The target is the F subunit of a bacterial vacuolar H+-transporting two-sector ATPase.

Target sequence: MKFILIGDEHTVLGYSLIGIQGVVVKTAQEALDALSSASKDPEIGVILITQRIASLIQYEVNNARLAMSIPVVLEIPDRQGPLEGRESAMNIIQRLIGIKV

Starting nanobody, numbered sequentially along its chain: QVQLVESGGGLVQAGGSLRLSCAASESISSLLIVGWFRQAPGPEREFVATIEIEDGYIYYRNSVKGRFTISRDNAKNTVYLQMNNMKPEDTAVYYCAALGYRNKNNKLTTVYWGQGTQVTVSS

Folding the sequences together gives this model.
Amino acid sequence: MKFILIGDEHTVLGYSLIGIQGVVVKTAQEALDALSSASKDPEIGVILITQRIASLIQYEVNNARLAMSIPVVLEIPDRQGPLEGRESAMNIIQRLIGIKV
Amino acid sequence: QVQLVESGGGLVQAGGSLRLSCAASESISSLLIVGWFRQAPGPEREFVATIEIEDGYIYYRNSVKGRFTISRDNAKNTVYLQMNNMKPEDTAVYYCAALGYRNKNNKLTTVYWGQGTQVTVSS
């Protein structure tokens, strides 16, 4: 079972350091394309998506989560923290993974 | 695909300065993030500094803020780490790392690592 992360550059970097491949997206269409492609990949069991990117396609993300199917879609914070937070992505990455290599 | 080569490491007295260079085999404008990590004697490799290539945002580990400066020269495909007022605890192998595209068609990314350069700060 593999993970993939859909998000901004710093969040993708942080998860890449612990072996989680990622797709950097900036627009709603890019996020939709990434979500669709990852959902079709039978080796991917978990899709991580940053909250800010998920907000661009919230209906599609919510529908995928409610379907209760593989892959599981999970929202995570990005370098700016939860949508109401003011935490840098690098601080979040350091807290989530702790240590690099 | 992308190769990173560090240089500029060596021995320096406490309070001294060194400048590290990370030369990329491709244009750094095609990379997403370039940065520096270090591994001291002990189990952990730690973040030092990163720069987002497109937006220019720069991030530092708190213990190096005000002492270290990351910069880039797009014409030379090189990212630099200027290390001033160095301390014995800065002793480590310093690695350049970059987030880049493994596959641009689906925007799949990967991390590229250099082989590292030793920095030793004597008291």

All structures and changes in binding described here come from computation rather than experiment.

The first variant mutates the binder's isoleucine 33 to phenylalanine, threonine 50 to valine and leucine 99 to alanine. Predicted affinity falls sharply against the starting design, which remains the template, the best design so far and the basis of the next variant. In the template, Ile33 and Leu99 together cover the target helix at Glu9, His10, Val12 and Leu13, while Thr50 only grazes the target. The variant cannot be placed reliably, but an aromatic ring may crowd the helix while alanine leaves a hollow beside it.

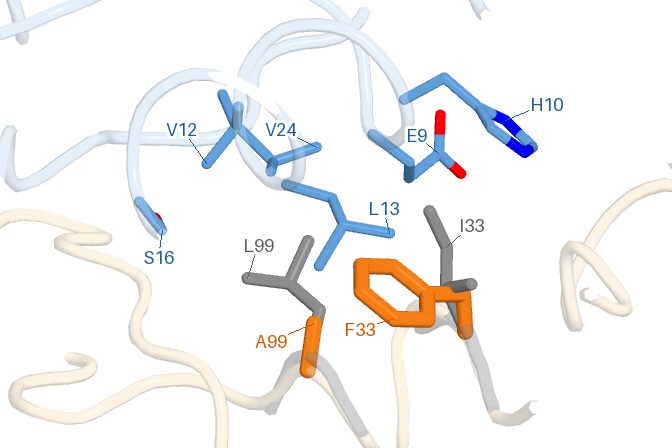
Isoleucine 33 to phenylalanine and leucine 99 to alanine, overlaid on the template pose near target Glu9, His10, Val12 and Leu13, with old side chains gray, new ones orange and target residues blue. Here and below, any dashes link polar atoms that lie close in one sampled model; the text follows the consensus of the predictions, so the two can differ.

Mutating glutamate 52 to glycine and leucine 108 to valine is predicted to impair binding severely. The template's Glu52 lies against target His10 and hydrogen-bonds to it, whereas Leu108 brushes target Ile4 and the stretch from Gln21 to Val23. Glycine cannot make that side-chain bond and valine has less reach, but without a dependable model of the complex, neither can be singled out.

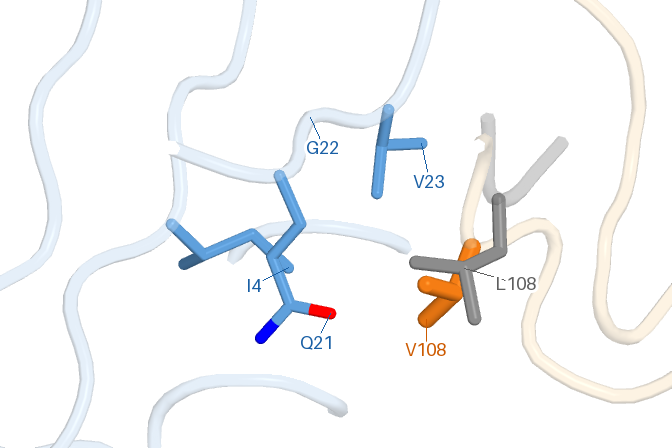
Leucine 108 to valine, beside target Ile4, Gln21, Gly22 and Val23.

With threonine 50 to leucine, lysine 107 to aspartate and valine 111 to threonine, predicted affinity falls steeply. In the template, Lys107 forms a salt bridge with target Glu30, Val111 rests on target Leu17, and Thr50 makes only marginal contact. No trustworthy arrangement emerges for the variant. The charge reversal is a plausible cause, since it would turn attraction to Glu30 into repulsion, although it is not tested alone.

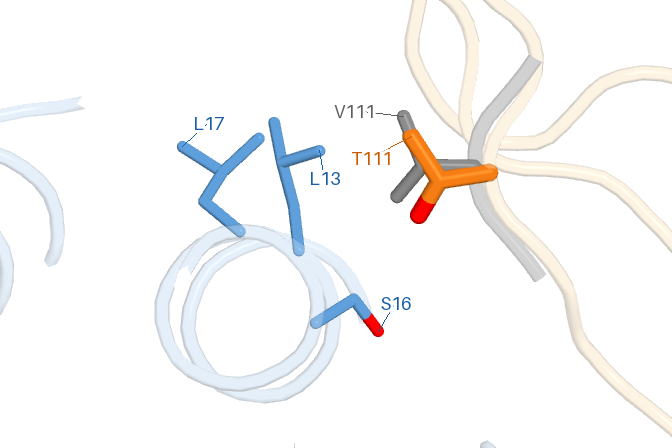
Valine 111 to threonine, overlaid on the template pose near target Leu13, Ser16 and Leu17.

The next variant carries isoleucine 33 to valine and arginine 102 to alanine, and its predicted affinity falls. The shorter Val33 keeps target Leu13 but lets go of Glu9 and His10, and Ala102 gives up the arginine's hydrogen bond to target Gln21. Binder Glu52 also leaves target His10 and sits near the similarly charged Asp8. New packing elsewhere, including binder Phe37 on target Leu13, apparently does not compensate.

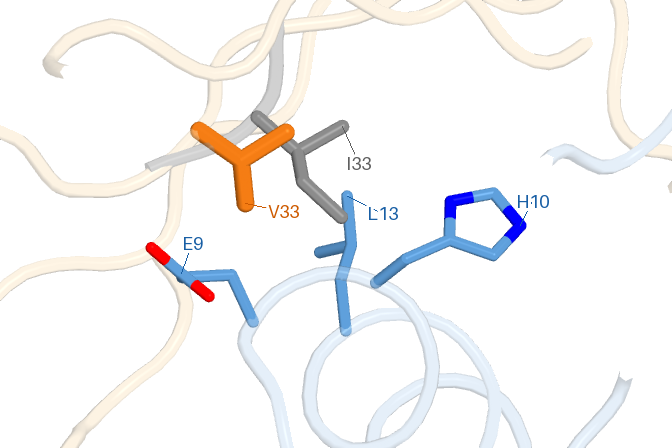
Isoleucine 33 to valine, facing target Glu9, His10 and Leu13.

Leucine 99 to phenylalanine, combined with leucine 108 to glutamate, brings a large fall in predicted affinity. The template's Leu99 fits against target Glu9, Val12 and Leu13, where a rigid ring may be too bulky. Glutamate at 108 would bring a charge toward the nonpolar target residues Ile4 and Val23. Both explanations are inferred from the template, because the variant's position on the target is uncertain.

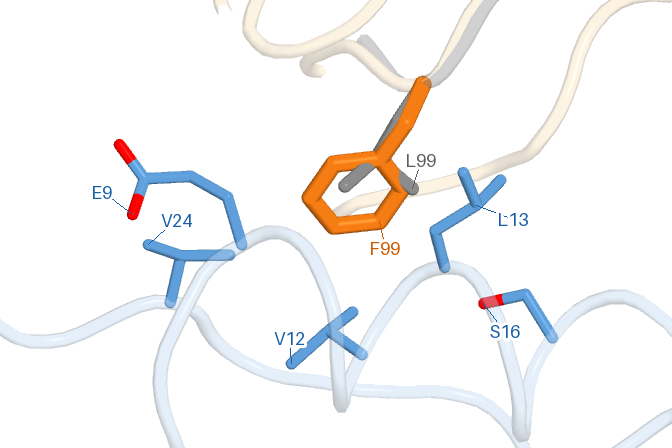
Leucine 99 to phenylalanine, superimposed on the template pose with target Glu9, Val12, Leu13, Ser16 and Val24.

Changing isoleucine 33 to leucine and tyrosine 57 to phenylalanine is predicted to impair binding. Leu33 retains target His10 and Leu13 but loses Glu9. Packing around target Leu13 also rearranges, as binder Leu99 loses contact and Phe37 and Val111 gain it. Neither ring at binder position 57 touches the target consistently, which suggests, without proving, that the altered branching at 33 unsettles the fit.

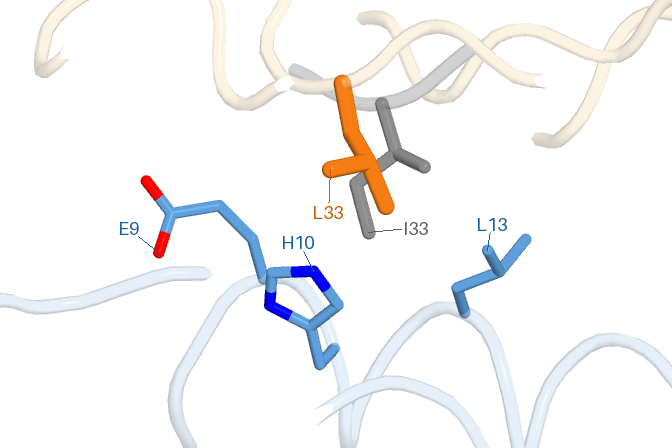
Isoleucine 33 to leucine, with target Glu9, His10 and Leu13.

A variant combining leucine 32 to isoleucine, leucine 99 to isoleucine and arginine 102 to asparagine is predicted to impair binding greatly. The original side chains meet target Val24, the helix around Val12, and Gln21, respectively, and no reliable complex shows what replaces those contacts. Isoleucine branches closer to the backbone than leucine and may fit these surfaces poorly, while asparagine may be too short to reach Gln21.

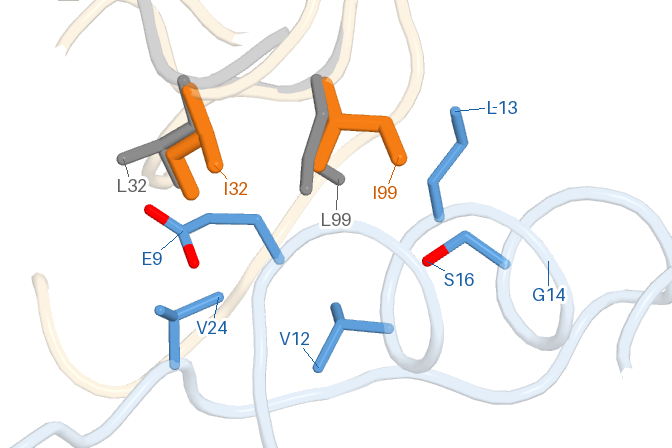
Leucines 32 and 99 to isoleucine, overlaid on the template pose near target Glu9, Val12, Leu13 and Val24.

When isoleucine 33 to valine is paired with leucine 108 to glutamate, predicted affinity falls far below the template's. The mutations trim a side chain that covers target Glu9, His10 and Leu13 and introduce a charge near target Val23, and the resulting binding mode is unresolved. Both variants containing Glu108 fare very poorly, consistent with an unwelcome charge there, though each carries another mutation.

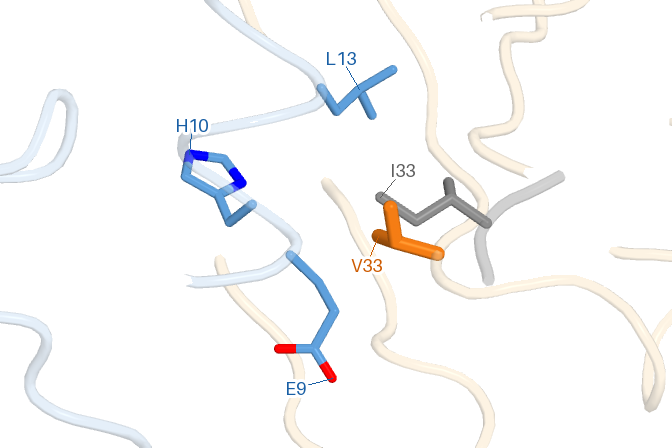
Isoleucine 33 to valine, alongside target Glu9, His10 and Leu13.

Tyrosine 59 to tryptophan and threonine 109 to tryptophan together are predicted to impair binding heavily. In the template, Tyr59 leans on target His10, and Thr109 pairs backbone to backbone with target Gly22, at the edge of a strand. Such pairing requires a close approach that a bulky indole could obstruct. The variant gives no convincing complex, so crowding at position 59 is also possible.

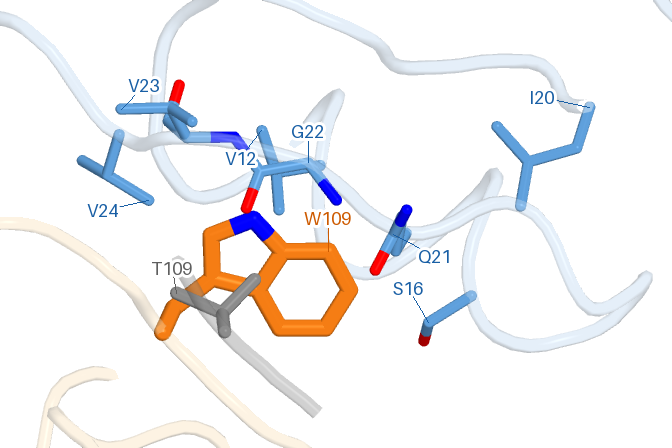
Threonine 109 to tryptophan, near target Val12, Ser16 and Ile20 through Val24.

With tyrosine 57 to valine and valine 111 to threonine, predicted affinity rises, and this variant becomes the template. Where Val111 rested on target Leu17, Thr111 packs against Leu13 and hydrogen-bonds to Ser16. Threonine has nearly the shape of valine but adds a hydroxyl, which seems to suit a serine set among leucines. The binder also shifts: its Phe37 gains target Leu13, its Phe47 gains His10, and its Glu52 leaves His10 for the vicinity of Asp8. Position 57 still makes no lasting contact, but could contribute indirectly.

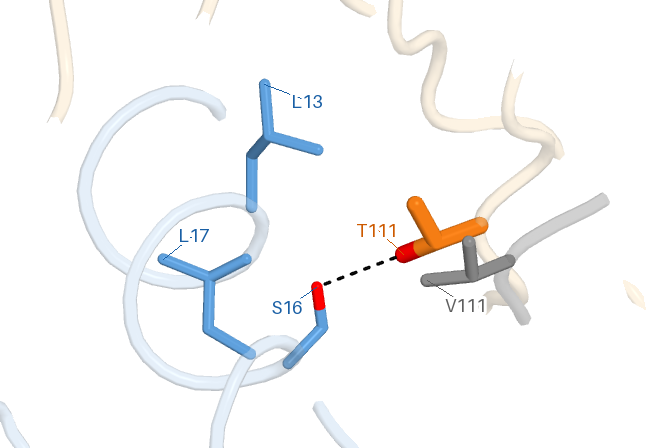
Valine 111 to threonine, with target Leu13, Ser16 and Leu17.

On this new template, lysine 107 to arginine and leucine 108 to valine make predicted affinity fall sharply. Arg107 preserves the packing and salt bridge with target Glu30 and adds a hydrogen bond to the backbone of target Val24. Val108 only skims target Gln21, against which leucine packed. That loss may matter, but the contacts do not account for so large an effect.

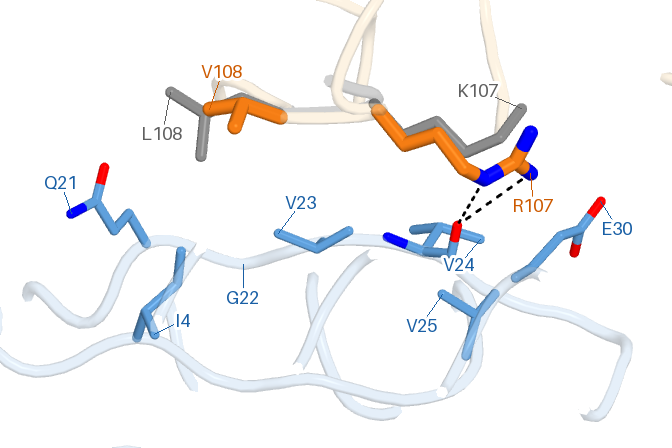
Lysine 107 to arginine and leucine 108 to valine, beside target Gln21 through Val25 and Glu30.

Mutation of tyrosine 59 to asparagine and leucine 99 to phenylalanine is predicted to impair binding severely. The template's Tyr59 spans target His10 and Arg79, a surface that the small asparagine is unlikely to cover, and its Leu99 sits on target Val12 and Leu13. As with the earlier Phe99 variant, no placement is secure, adding to the suspicion that this site cannot accommodate a ring.

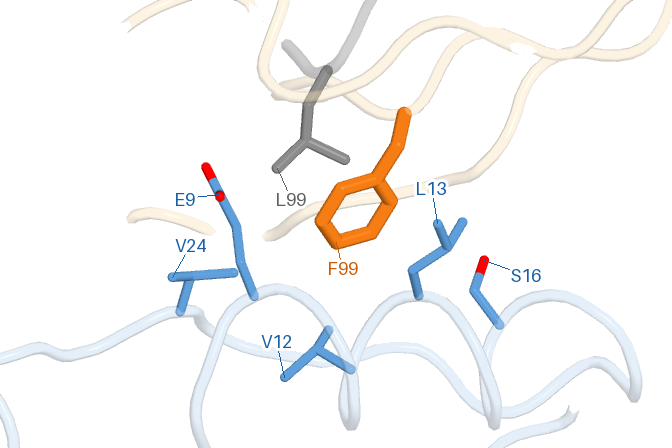
Leucine 99 to phenylalanine, among target Glu9, Val12, Leu13, Ser16 and Val24.

The following variant introduces isoleucine 33 to proline, threonine 50 to aspartate and leucine 108 to phenylalanine. Its predicted affinity falls. Phe108 extends the leucine's contact with target Gln21 to Ile4 and Val23, and Asp50 keeps a hydrogen bond to target His10 while adding packing there and on Leu13. However, Pro33 loses His10, and binder Lys107, Thr109 and Thr111 all lose some packing. These losses, or the cost of a carboxylate against Leu13, may outweigh the gains.

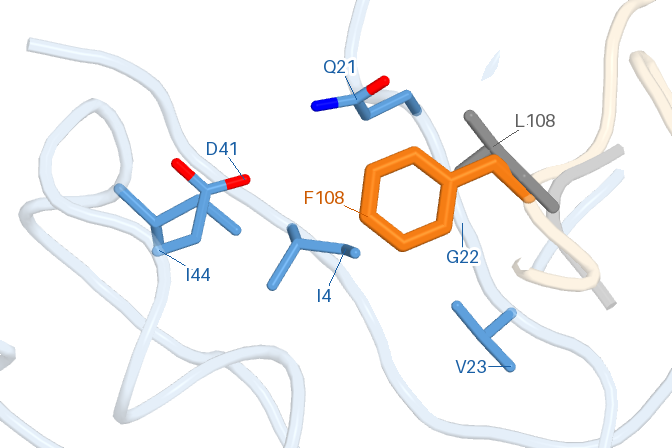
Leucine 108 to phenylalanine, near target Ile4, Gln21, Val23 and Ile44.

Converting leucine 32 to asparagine and leucine 108 to glutamine produces a steep fall in predicted affinity. The leucines lie against target Val24 and Gln21, respectively, whereas the amides hardly reach the target. A new backbone hydrogen bond from binder Tyr60 to target Arg79 does not rescue the variant. Polar side chains probably gain less than leucine from leaving water to cover this strand.

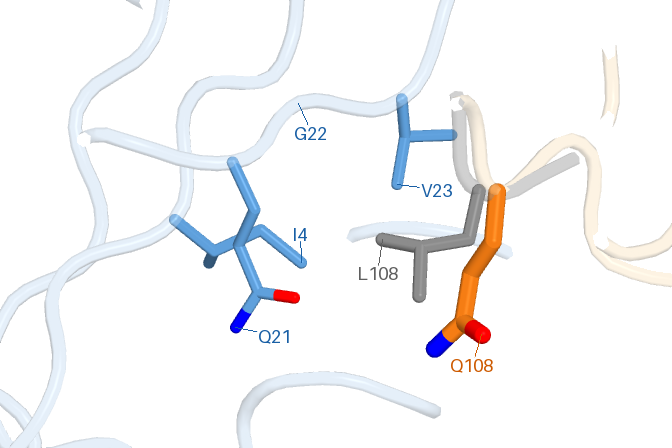
Leucine 108 to glutamine, next to target Ile4, Gln21, Gly22 and Val23.

Together, glutamate 54 to tyrosine, aspartate 55 to valine and arginine 102 to lysine are predicted to impair binding greatly. In the template, Asp55 forms a salt bridge with target Lys26, Glu54 lies at the fringe of that lysine, and Arg102 hydrogen-bonds to target Gln21. Removing both acids would forfeit the attraction to Lys26, and lysine may not reproduce the arginine's bonding geometry. The modelled complex is too uncertain to separate these effects.

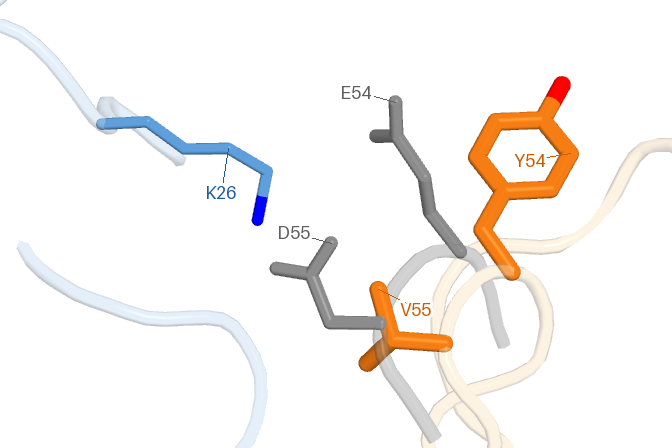
Glutamate 54 to tyrosine and aspartate 55 to valine, around target Lys26.

For glutamate 52 to glutamine with threonine 111 to lysine, predicted affinity falls by a wide margin. Glutamine should ease the repulsion between binder Glu52 and target Asp8 and Glu9. Lysine, however, puts a long, charged chain where the compact Thr111 meets target Leu13 and Ser16. It is the likelier cause on chemical grounds, although there is no credible structure to confirm this.

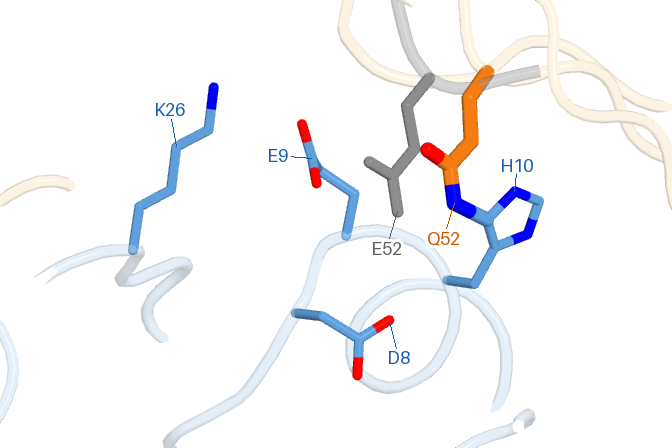
Glutamate 52 to glutamine, near target Asp8, Glu9, His10 and Lys26.

Another variant mutates isoleucine 28 to leucine and isoleucine 33 to valine, and returns threonine 111 to valine. Predicted affinity falls sharply. Val111 touches target Leu13 and Ser16 but cannot hydrogen-bond to the serine, Val33 loses target His10, and binder position 28 stays out of steady contact. Packing of binder Phe47, Tyr59 and Lys107 on target His10, Arg79 and Glu30, respectively, also disappears. The result supports a role for the Thr111 hydroxyl without isolating it.

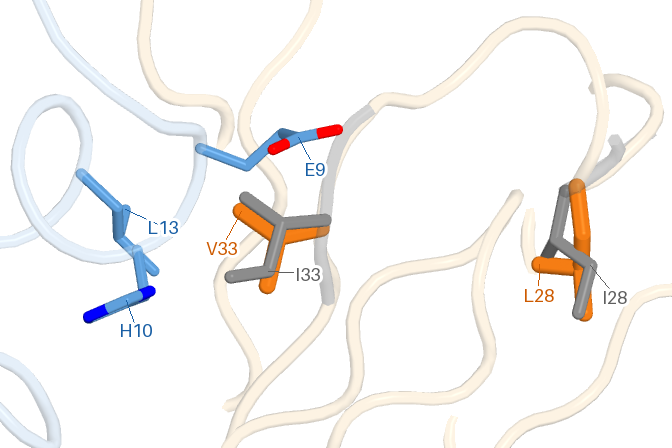
Isoleucine 33 to valine and isoleucine 28 to leucine, with target Glu9, His10 and Leu13.

Combining isoleucine 33 to valine, glutamate 52 to glycine and asparagine 106 to serine is predicted to improve binding, and all three are kept. Here Val33 maintains contact with target Glu9, His10 and Leu13, while Ser106, like the asparagine, only brushes target Val23. Gly52 removes a negative charge beside target Asp8 and Glu9, a plausible source of the gain. The earlier Gly52 variant may have differed because it also carried Val108, and because Glu52 then still bonded to His10. Elsewhere, binder Tyr101 gains a hydrogen bond to the backbone of target Val24, although binder Asp55 loses its salt bridge with target Lys26 and approaches Glu9.

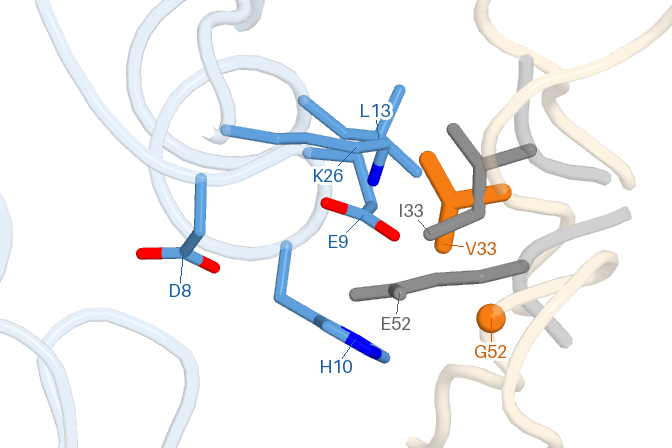
Isoleucine 33 to valine and glutamate 52 to glycine, beside target Asp8, Glu9, His10, Leu13 and Lys26.

This last variant is the best overall, with a predicted affinity far above that of the starting nanobody and a confidently modelled interface. It carries forward Val57 and Thr111 and adds Val33, Gly52 and Ser106.

Final sequence: QVQLVESGGGLVQAGGSLRLSCAASESISSLLVVGWFRQAPGPEREFVATIGIEDGVIYYRNSVKGRFTISRDNAKNTVYLQMNNMKPEDTAVYYCAALGYRNKNSKLTTTYWGQGTQVTVSS

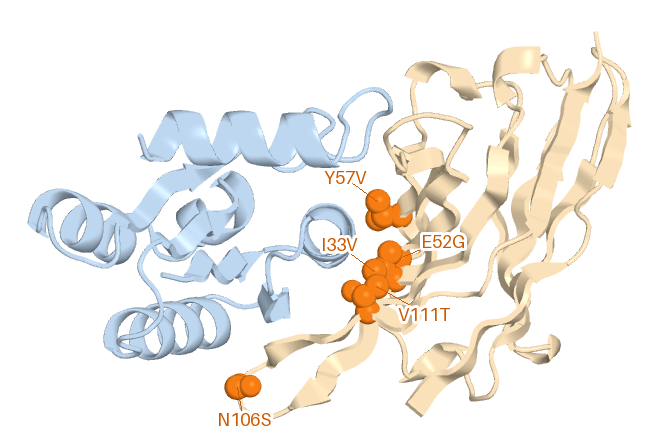
The whole final complex, with the target pale blue, the binder pale orange and the side chains that differ from the start as orange spheres.

The predictions favor a binder that holds both the target helix from Glu9 to Leu17 and the strand from Gly22 to Val25. On the helix, they favor aliphatic side chains of closely matched shape: leucine at binder position 99, and isoleucine or, in a suitable context, valine at 33. The binder's aromatic Phe37 and Trp113 cover target Leu17, and its Tyr59 covers His10 and Arg79. Small hydroxyl-bearing residues supply the hydrogen bonds, from binder Thr50 to target His10 and from binder Thr111 to target Ser16.

Along the strand, the favored design pairs the backbones of its Lys107 and Thr109 with target Val24 and Gly22, while the lysine's charge meets target Glu30. Binder Leu32 and Tyr101 pack against Val24, and binder Leu108 against target Val23. Because mutations always come in groups, the features to avoid are inferences: rings or altered branching at binder position 99, bulk at 109, polar or shortened side chains at 32 and 108, an acid at 107, lysine at 111, and an acid at 52 that faces target Asp8 and Glu9 without a hydrogen-bonding partner.